Interviewer: The target is the ribonuclease mitogillin from Aspergillus fumigatus: ATWTCINQQLNPKTNKWEDKRLLYSQAKAESNSHHAPLSDGKTGSSYPHWFTNGYDGNGKLIKGRTPIKFGKADCDRPPKHSQNGMGKDDHYLLEFPTFPDGHDYKFDSKKPKEDPGPARVIYTYPNKVFCGIVAHQRGNQGDLRLCSH

The starting minibinder is: LFRRYRRLSPEQRRRLRRLLRRIRRLEQQYQQQQQQQQQRQGAGGNADYYEQLFQQAQRASGAEQRRLFRELMEVLAGDGYYDDLADILQ

Predicted complex (target, then binder):
Amino acid sequence: ATWTCINQQLNPKTNKWEDKRLLYSQAKAESNSHHAPLSDGKTGSSYPHWFTNGYDGNGKLIKGRTPIKFGKADCDRPPKHSQNGMGKDDHYLLEFPTFPDGHDYKFDSKKPKEDPGPARVIYTYPNKVFCGIVAHQRGNQGDLRLCSH
Amino acid sequence: LFRRYRRLSPEQRRRLRRLLRRIRRLEQQYQQQQQQQQQRQGAGGNADYYEQLFQQAQRASGAEQRRLFRELMEVLAGDGYYDDLADILQ
């Protein structure tokens, strides 16, 4: 499947936010997640790491937050994320960069860290069930939105 | 990452403050563009909330201060600022 993400970037020449339409392959995003180490922020880039989706580590919704709904039970259930994130009963979402060309993000780079771009593949710890592709609404940081497919 | 944080250094606090100012500036710029194109979409946003948490943490001390900065960092990470926090904390 092809996923369409709308990401607004600030044009430095006009000082205006402009829409960019970015197309991602689900198969390539799933490949990115399968190649990613099973890690919660312990790599040189800090990717992959826990995607909280508005919950705390005990699965309680943080006040004022609205979780993204992926439409799969394994993806939409409240998380259990122990302090170290690698507990035997832990289950939660991971985020990892994904790109239109499908290359694997260089997760262990840190000087310099590869630019992760605006989009992330979201999948489960520990079983790596694909949940979806999200992207920052604006720039490469801040509010993440589920892309369409 | 920040769940094991014990204490922010003065430099880490300054970098966090700069991040919050950048977030506010970008939100304001976007809101100004929306006003020029159409009716104002809304007042305030997440920047005000982050600022309130920061100021509460600044006024607190000891374990309460550490807890409030951790809460702010958890909220920021969940709101898509994980990379910025990782850079600050390294």
């Amino acid at each position: 499947a092809t996923w369409t993400c709308i990401n607004q970037q600030l044009n430095p020449k006009t000082n205006k936010w402009e829409d960019k339409r970015l197309l991602y392959s689900q198969a390539k995003a799933e490949s990115n997640s399968h190649h990613a180490p099973l890690s919660d922020g312990k790599t040189g880039s800090s990717y992959p790491h826990w995607f909280t989706n508005g919950y705390d580590g005990n699965g309680k919704l943080i006040k004022g937050r609205t979780p993204i709904k992926f439409g799969k039970a394994d993806c939409d259930r409240p998380p259990k994320h122990s302090q170290n994130g690698m507990g035997k009963d832990d289950h939660y979402l991971l985020e990892f960069p994904t790109f239109p060309d499908g290359h694997d993000y260089k997760f262990d780079s840190k000087k310099p860290k590869e630019d992760p771009g605006p989009a992330r593949v979201i999948y489960t710890y520990p079983n790596k069930v694909f949940c979806g592709i999200v992207a920052h609404q604006r720039g490469n940081q801040g509010d993440l939105r589920l892309c369409s497919h | 990452l920040f769940r094991r944080y014990r204490r922010l250094s003065p430099e880490q606090r300054r970098r966090l403050r700069r991040l919050l100012r950048r977030i506010r500036r970008l939100e304001q710029q976007y809101q100004q563009q929306q006003q020029q194109q159409q009716q104002r979409q809304g007042a305030g946003g997440n920047a005000d909330y982050y600022e309130q948490l920061f100021q509460q943490a600044q006024r607190a001390s000891g374990a309460e201060q550490r807890r409030l900065f951790r809460e702010l960092m958890e909220v920021l990470a969940g709101d898509g600022y994980y990379d910025d926090l990782a850079d600050i904390l390294q």

Designer: All the structures and binding effects here are computed predictions, not measurements.

Interviewer: Binder Asn46, in helix 2, only grazes target Arg65 and Asp143. Briefly, what does Asn46→Arg do to binding?

Designer: It slightly improves predicted binding, so this mutant becomes the parent. The arginine finds no steady partner, though binder Tyr30 now meets target Gln8 and binder Asp87 forms a salt bridge with target Lys113. The benefit may be indirect.

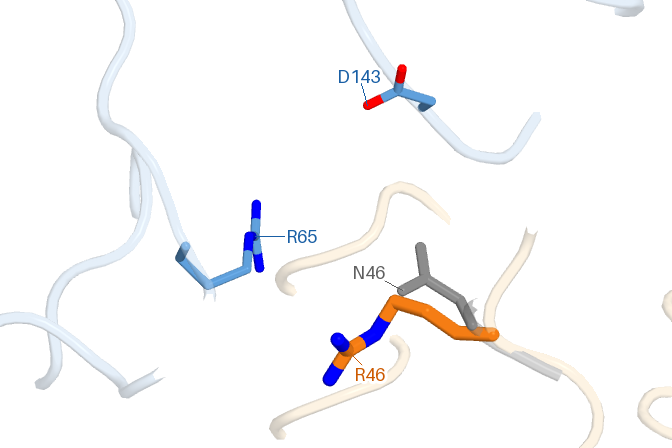
Asn46→Arg, with the old side chain gray, the new one orange, and target Arg65 and Asp143 blue. Dashes in these pictures mark polar contacts in a single prediction; the text goes by what most predictions agree on, which may be fewer bonds.

Interviewer: Binder Asp83, in helix 4, rests against target Tyr47 and pairs with target Lys113. How would Asp83→Glu change engagement?

Designer: Modelled engagement is about the same, and the parent stays. Glutamate keeps the packing but trades the salt bridge for hydrogen bonds to target Tyr47 and Gln141, plausibly an even exchange.

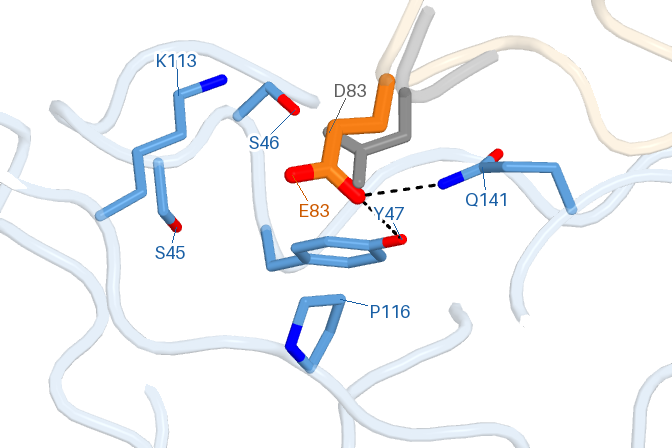
Asp83→Glu beside target Tyr47, Lys113 and Gln141.

Interviewer: Binder Asp87, a turn along, also pairs with target Lys113. If we make Asp87→Gln, do we lose affinity?

Designer: No, predicted affinity holds, though the mutation isn't adopted. The neutral glutamine hardly reaches the lysine, suggesting that this salt bridge is dispensable.

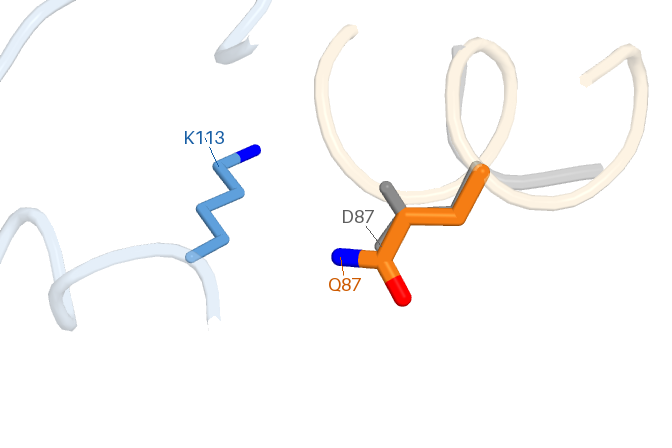
Asp87→Gln beside target Lys113.

Interviewer: Binder Tyr30, in helix 1, lies against target Gln8, Trp17 and Arg138. Does Tyr30→Ala sacrifice binding strength?

Designer: Yes, computed strength drops, so the parent stands. Of those partners, alanine reaches only Arg138, and neighboring binder Gln29 and Gln33 lose contacts too. A methyl group probably cannot fill the space a ring covers.

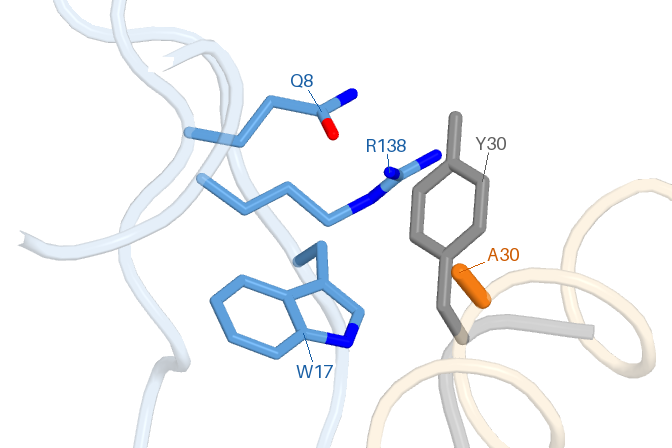
Tyr30→Ala with target Gln8, Trp17 and Arg138.

Interviewer: Binder Leu26, on the same helix, touches target Trp17. What does Leu26→Trp mean for binding?

Designer: It impairs predicted binding, and leucine stays. The new ring touches target Trp17 and Gln141, but binder Arg3 and Gln29 lose contacts. Its bulk may shift how the binder sits.

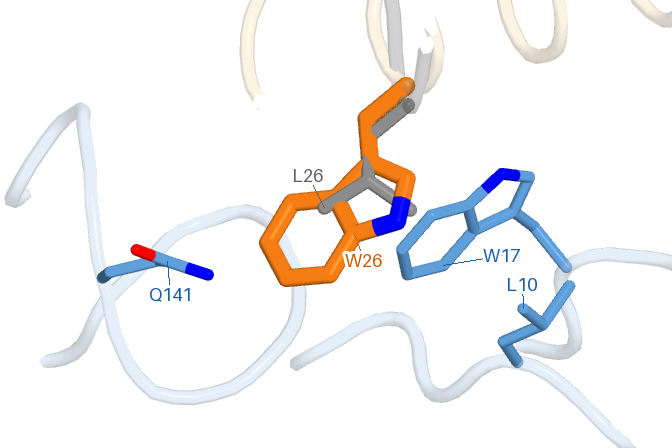
Leu26→Trp with target Leu10, Trp17 and Gln141.

Interviewer: Binder Gln29, also in helix 1, leans on target Leu10 and hydrogen-bonds to target Asn15. How would Gln29→Trp alter engagement?

Designer: It weakens modelled engagement, so we keep glutamine. Tryptophan touches both partners without the hydrogen bond, and binder Leu26 comes off target Trp17. Losing a polar contact and disturbing nearby packing could both contribute.

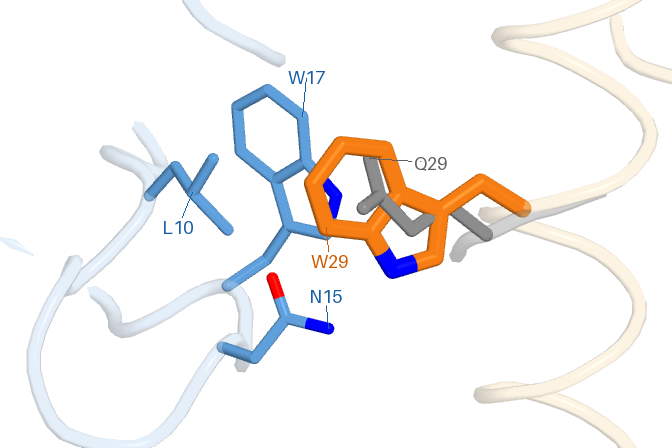
Gln29→Trp near target Leu10, Asn15 and Trp17.

Interviewer: Binder Arg3, in the opening loop, hydrogen-bonds to the backbone of target His81 and Ser82. Binder Tyr30 touches target Gln8, Trp17 and Arg138, and the backbone of binder Gly78, in helix 3, bonds to target Arg65. With Arg3→Pro/Tyr30→Phe/Gly78→His, do we lose affinity?

Designer: No, we gain predicted affinity, and this is the new parent. Proline rests on target Gln83, phenylalanine retains target Trp17 and Arg138, and histidine hydrogen-bonds to target Thr52. This mutant alone cannot tell us which mutation helps.

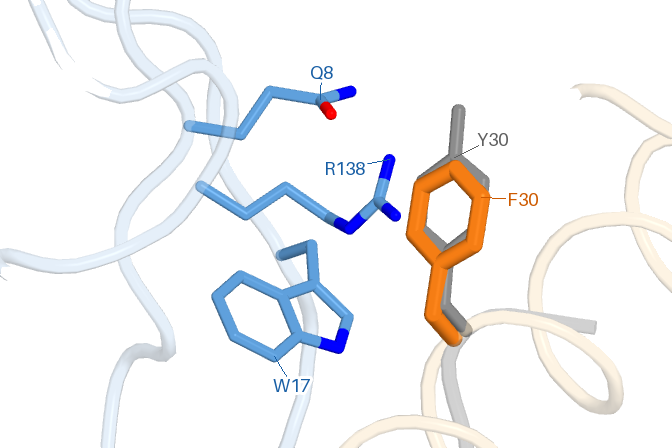
Tyr30→Phe with target Gln8, Trp17 and Arg138.

Interviewer: Binder Arg7, in the opening loop, has no lasting contact with the target. Does Arg7→Asn cost binding strength?

Designer: No, expected strength is preserved, and the parent is unchanged. Asparagine finds no partner either, which probably explains the indifference.

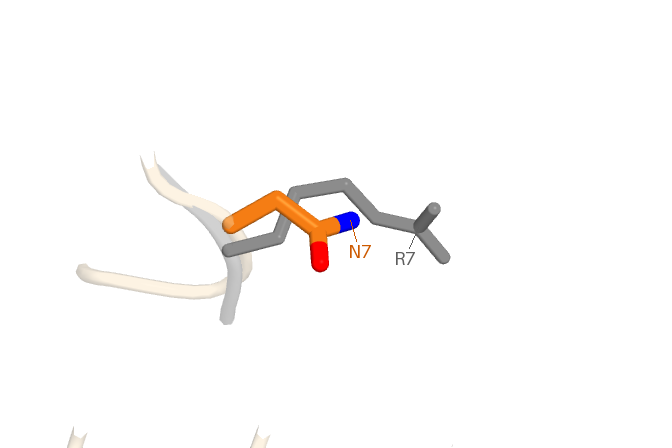
Arg7→Asn, with no target residue near enough to draw.

Interviewer: Binder Pro3 now sits against target Gln83. Briefly, the reversal Pro3→Arg and binding?

Designer: Predicted binding is impaired, so proline stays. Arginine recovers its bonds to target His81 and Ser82, but binder Leu1 leaves target Trp50 and Thr52, and binder Asp87 loses its salt bridge. This isolates a benefit from proline in this parent, perhaps because its rigid ring positions the chain's tip for packing.

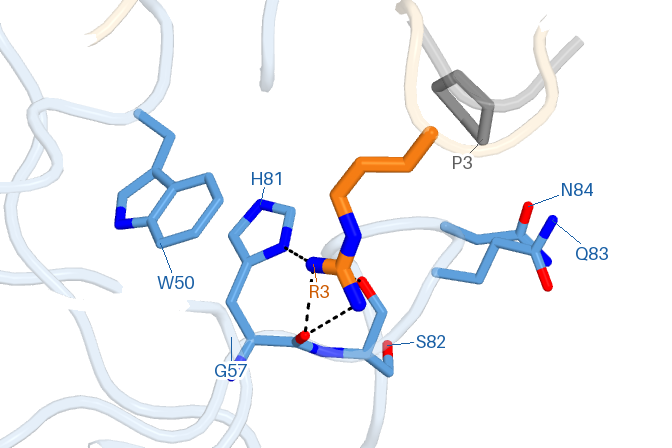
Pro3→Arg near target Trp50, His81, Ser82 and Gln83.

Interviewer: In this parent, binder Arg46 pairs with target Asp143, close to the like charge of target Arg65. How would Arg46→Trp change engagement?

Designer: It greatly weakens modelled engagement, and arginine stays. Tryptophan lies on target Gly64 and Arg65 with no salt bridge, while binder Leu1, Pro3 and Phe30 each lose a contact. A large ring at this charged spot may unsettle the wider interface.

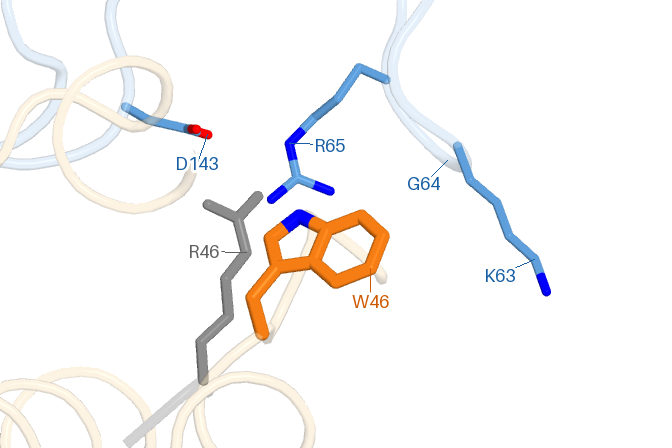
Arg46→Trp with target Gly64, Arg65 and Asp143.

Interviewer: Binder Gln90, at the chain's end, just brushes target Lys110. If we make Gln90→Asp, does affinity fall?

Designer: No, computed affinity is about level, so the parent remains. Aspartate forms a salt bridge with that lysine, but at a presumably mobile end, the pairing may barely repay the cost of displacing water.

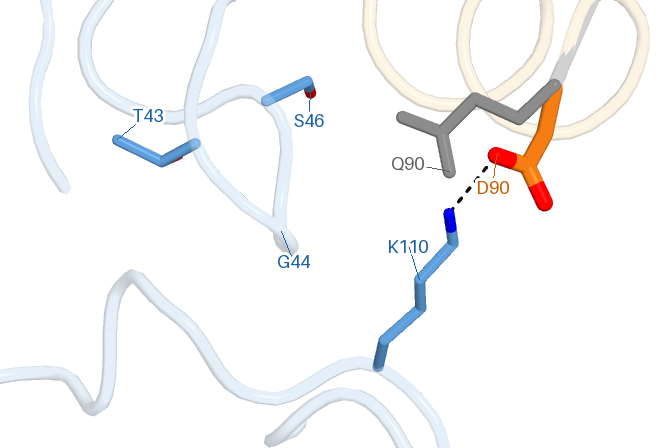
Gln90→Asp near target Thr43, Ser46 and Lys110.

Interviewer: Binder Asp83 still meets target Tyr47 and pairs with target Lys113. Does Asp83→Met sacrifice strength?

Designer: Yes, predicted strength falls, and we keep aspartate. Methionine touches target Ser45, Tyr47 and Lys113 but cannot form the salt bridge. Since glutamate is tolerated, the site seems to prefer an acidic group, whether for charge pairing or hydrogen bonding.

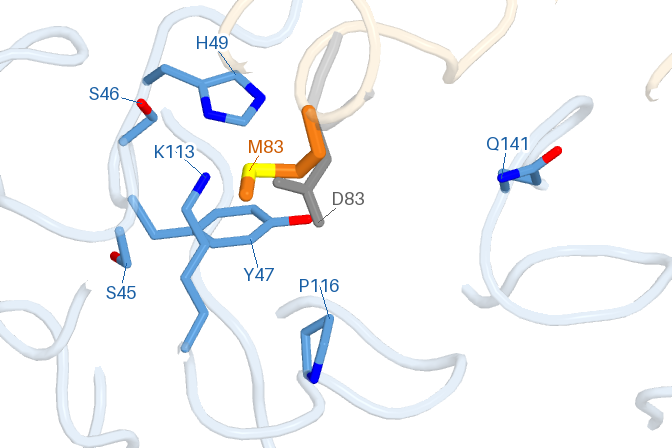
Asp83→Met among target Ser45, Tyr47 and Lys113.

Interviewer: Binder Arg46 pairs with target Asp143, binder His78 bonds to target Thr52, and binder Asp83 meets target Tyr47 and Lys113. What does Arg46→Trp/His78→Ala/Asp83→Glu do to binding?

Designer: It impairs computed binding, so none is carried forward. Tryptophan again lies on target Gly64 and Arg65, and alanine scarcely reaches target Thr52 and Ile62. Glutamate keeps the salt bridge and hydrogen-bonds to target Tyr47. Tryptophan is the likeliest cause, since alone it does even more harm, but the other mutations' effects cannot be separated.

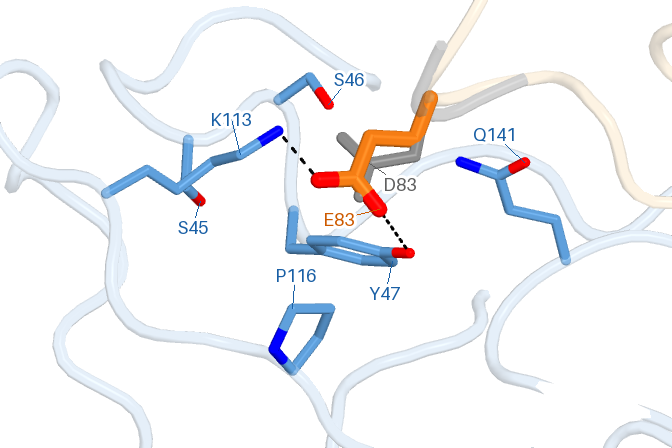
Asp83→Glu, from the combined mutant, with target Tyr47, Lys113 and Gln141.

Interviewer: Back to binder Leu26, against target Trp17. How would Leu26→Phe affect engagement?

Designer: Predicted engagement is essentially unchanged, and leucine stays. Phenylalanine keeps that contact, although binder Phe30 loses its own with the same tryptophan. The position apparently accommodates a ring smaller than tryptophan's without profiting from it.

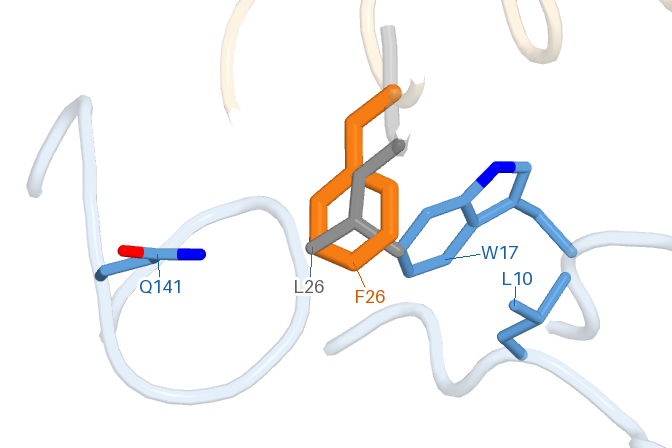
Leu26→Phe with target Leu10, Trp17 and Gln141.

Interviewer: Binder Asp84, in helix 4, rests against target Gln141. If we make Asp84→Ser, do we lose affinity?

Designer: No, predicted affinity rises, and serine is kept. It hydrogen-bonds to that glutamine through both backbone and side chain, while binder Asp83 gains a bond to target Tyr47. A small hydroxyl may fit here more comfortably than another carboxylate in an already acidic stretch.

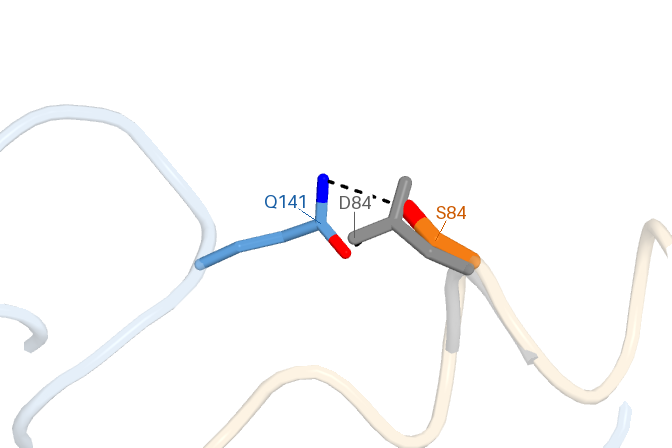
Asp84→Ser beside target Gln141.

Interviewer: Which design comes out best overall?

Designer: The one carrying Arg3→Pro/Tyr30→Phe/Asn46→Arg/Gly78→His/Asp84→Ser. Its predicted binding is far better than the starting design's, with moderate confidence in the modelled interface.

Its sequence is: LFPRYRRLSPEQRRRLRRLLRRIRRLEQQFQQQQQQQQQRQGAGGRADYYEQLFQQAQRASGAEQRRLFRELMEVLAHDGYYDSLADILQ

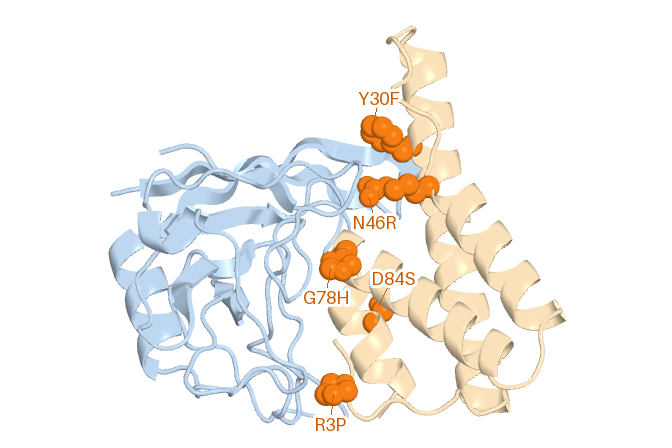
The final complex, with the target pale blue, the binder pale orange, and side chains that differ from the start as orange spheres.

Interviewer: So what does this target want from a binder?

Designer: On binder helix 1, the predictions favor an aromatic ring at 30 against target Trp17 and Arg138, leucine or phenylalanine at 26, and glutamine over tryptophan at 29. They also favor proline at binder position 3, against target Gln83, and arginine at 46, near target Asp143.

On helix 4, they favor an acid at 83, facing target Tyr47 and Lys113, and a small hydrogen-bonding serine at 84 for target Gln141. Binder His78 meets target Thr52, binder Asp79 pairs with target Arg65, and binder Tyr81 and Tyr82 cover target Gln141 and His49, respectively, though no mutant isolates their contributions.

The predictions argue against tryptophan at binder positions 26, 29 and especially 46, alanine at 30, and methionine at 83. Salt bridges from 87 and 90 appear optional.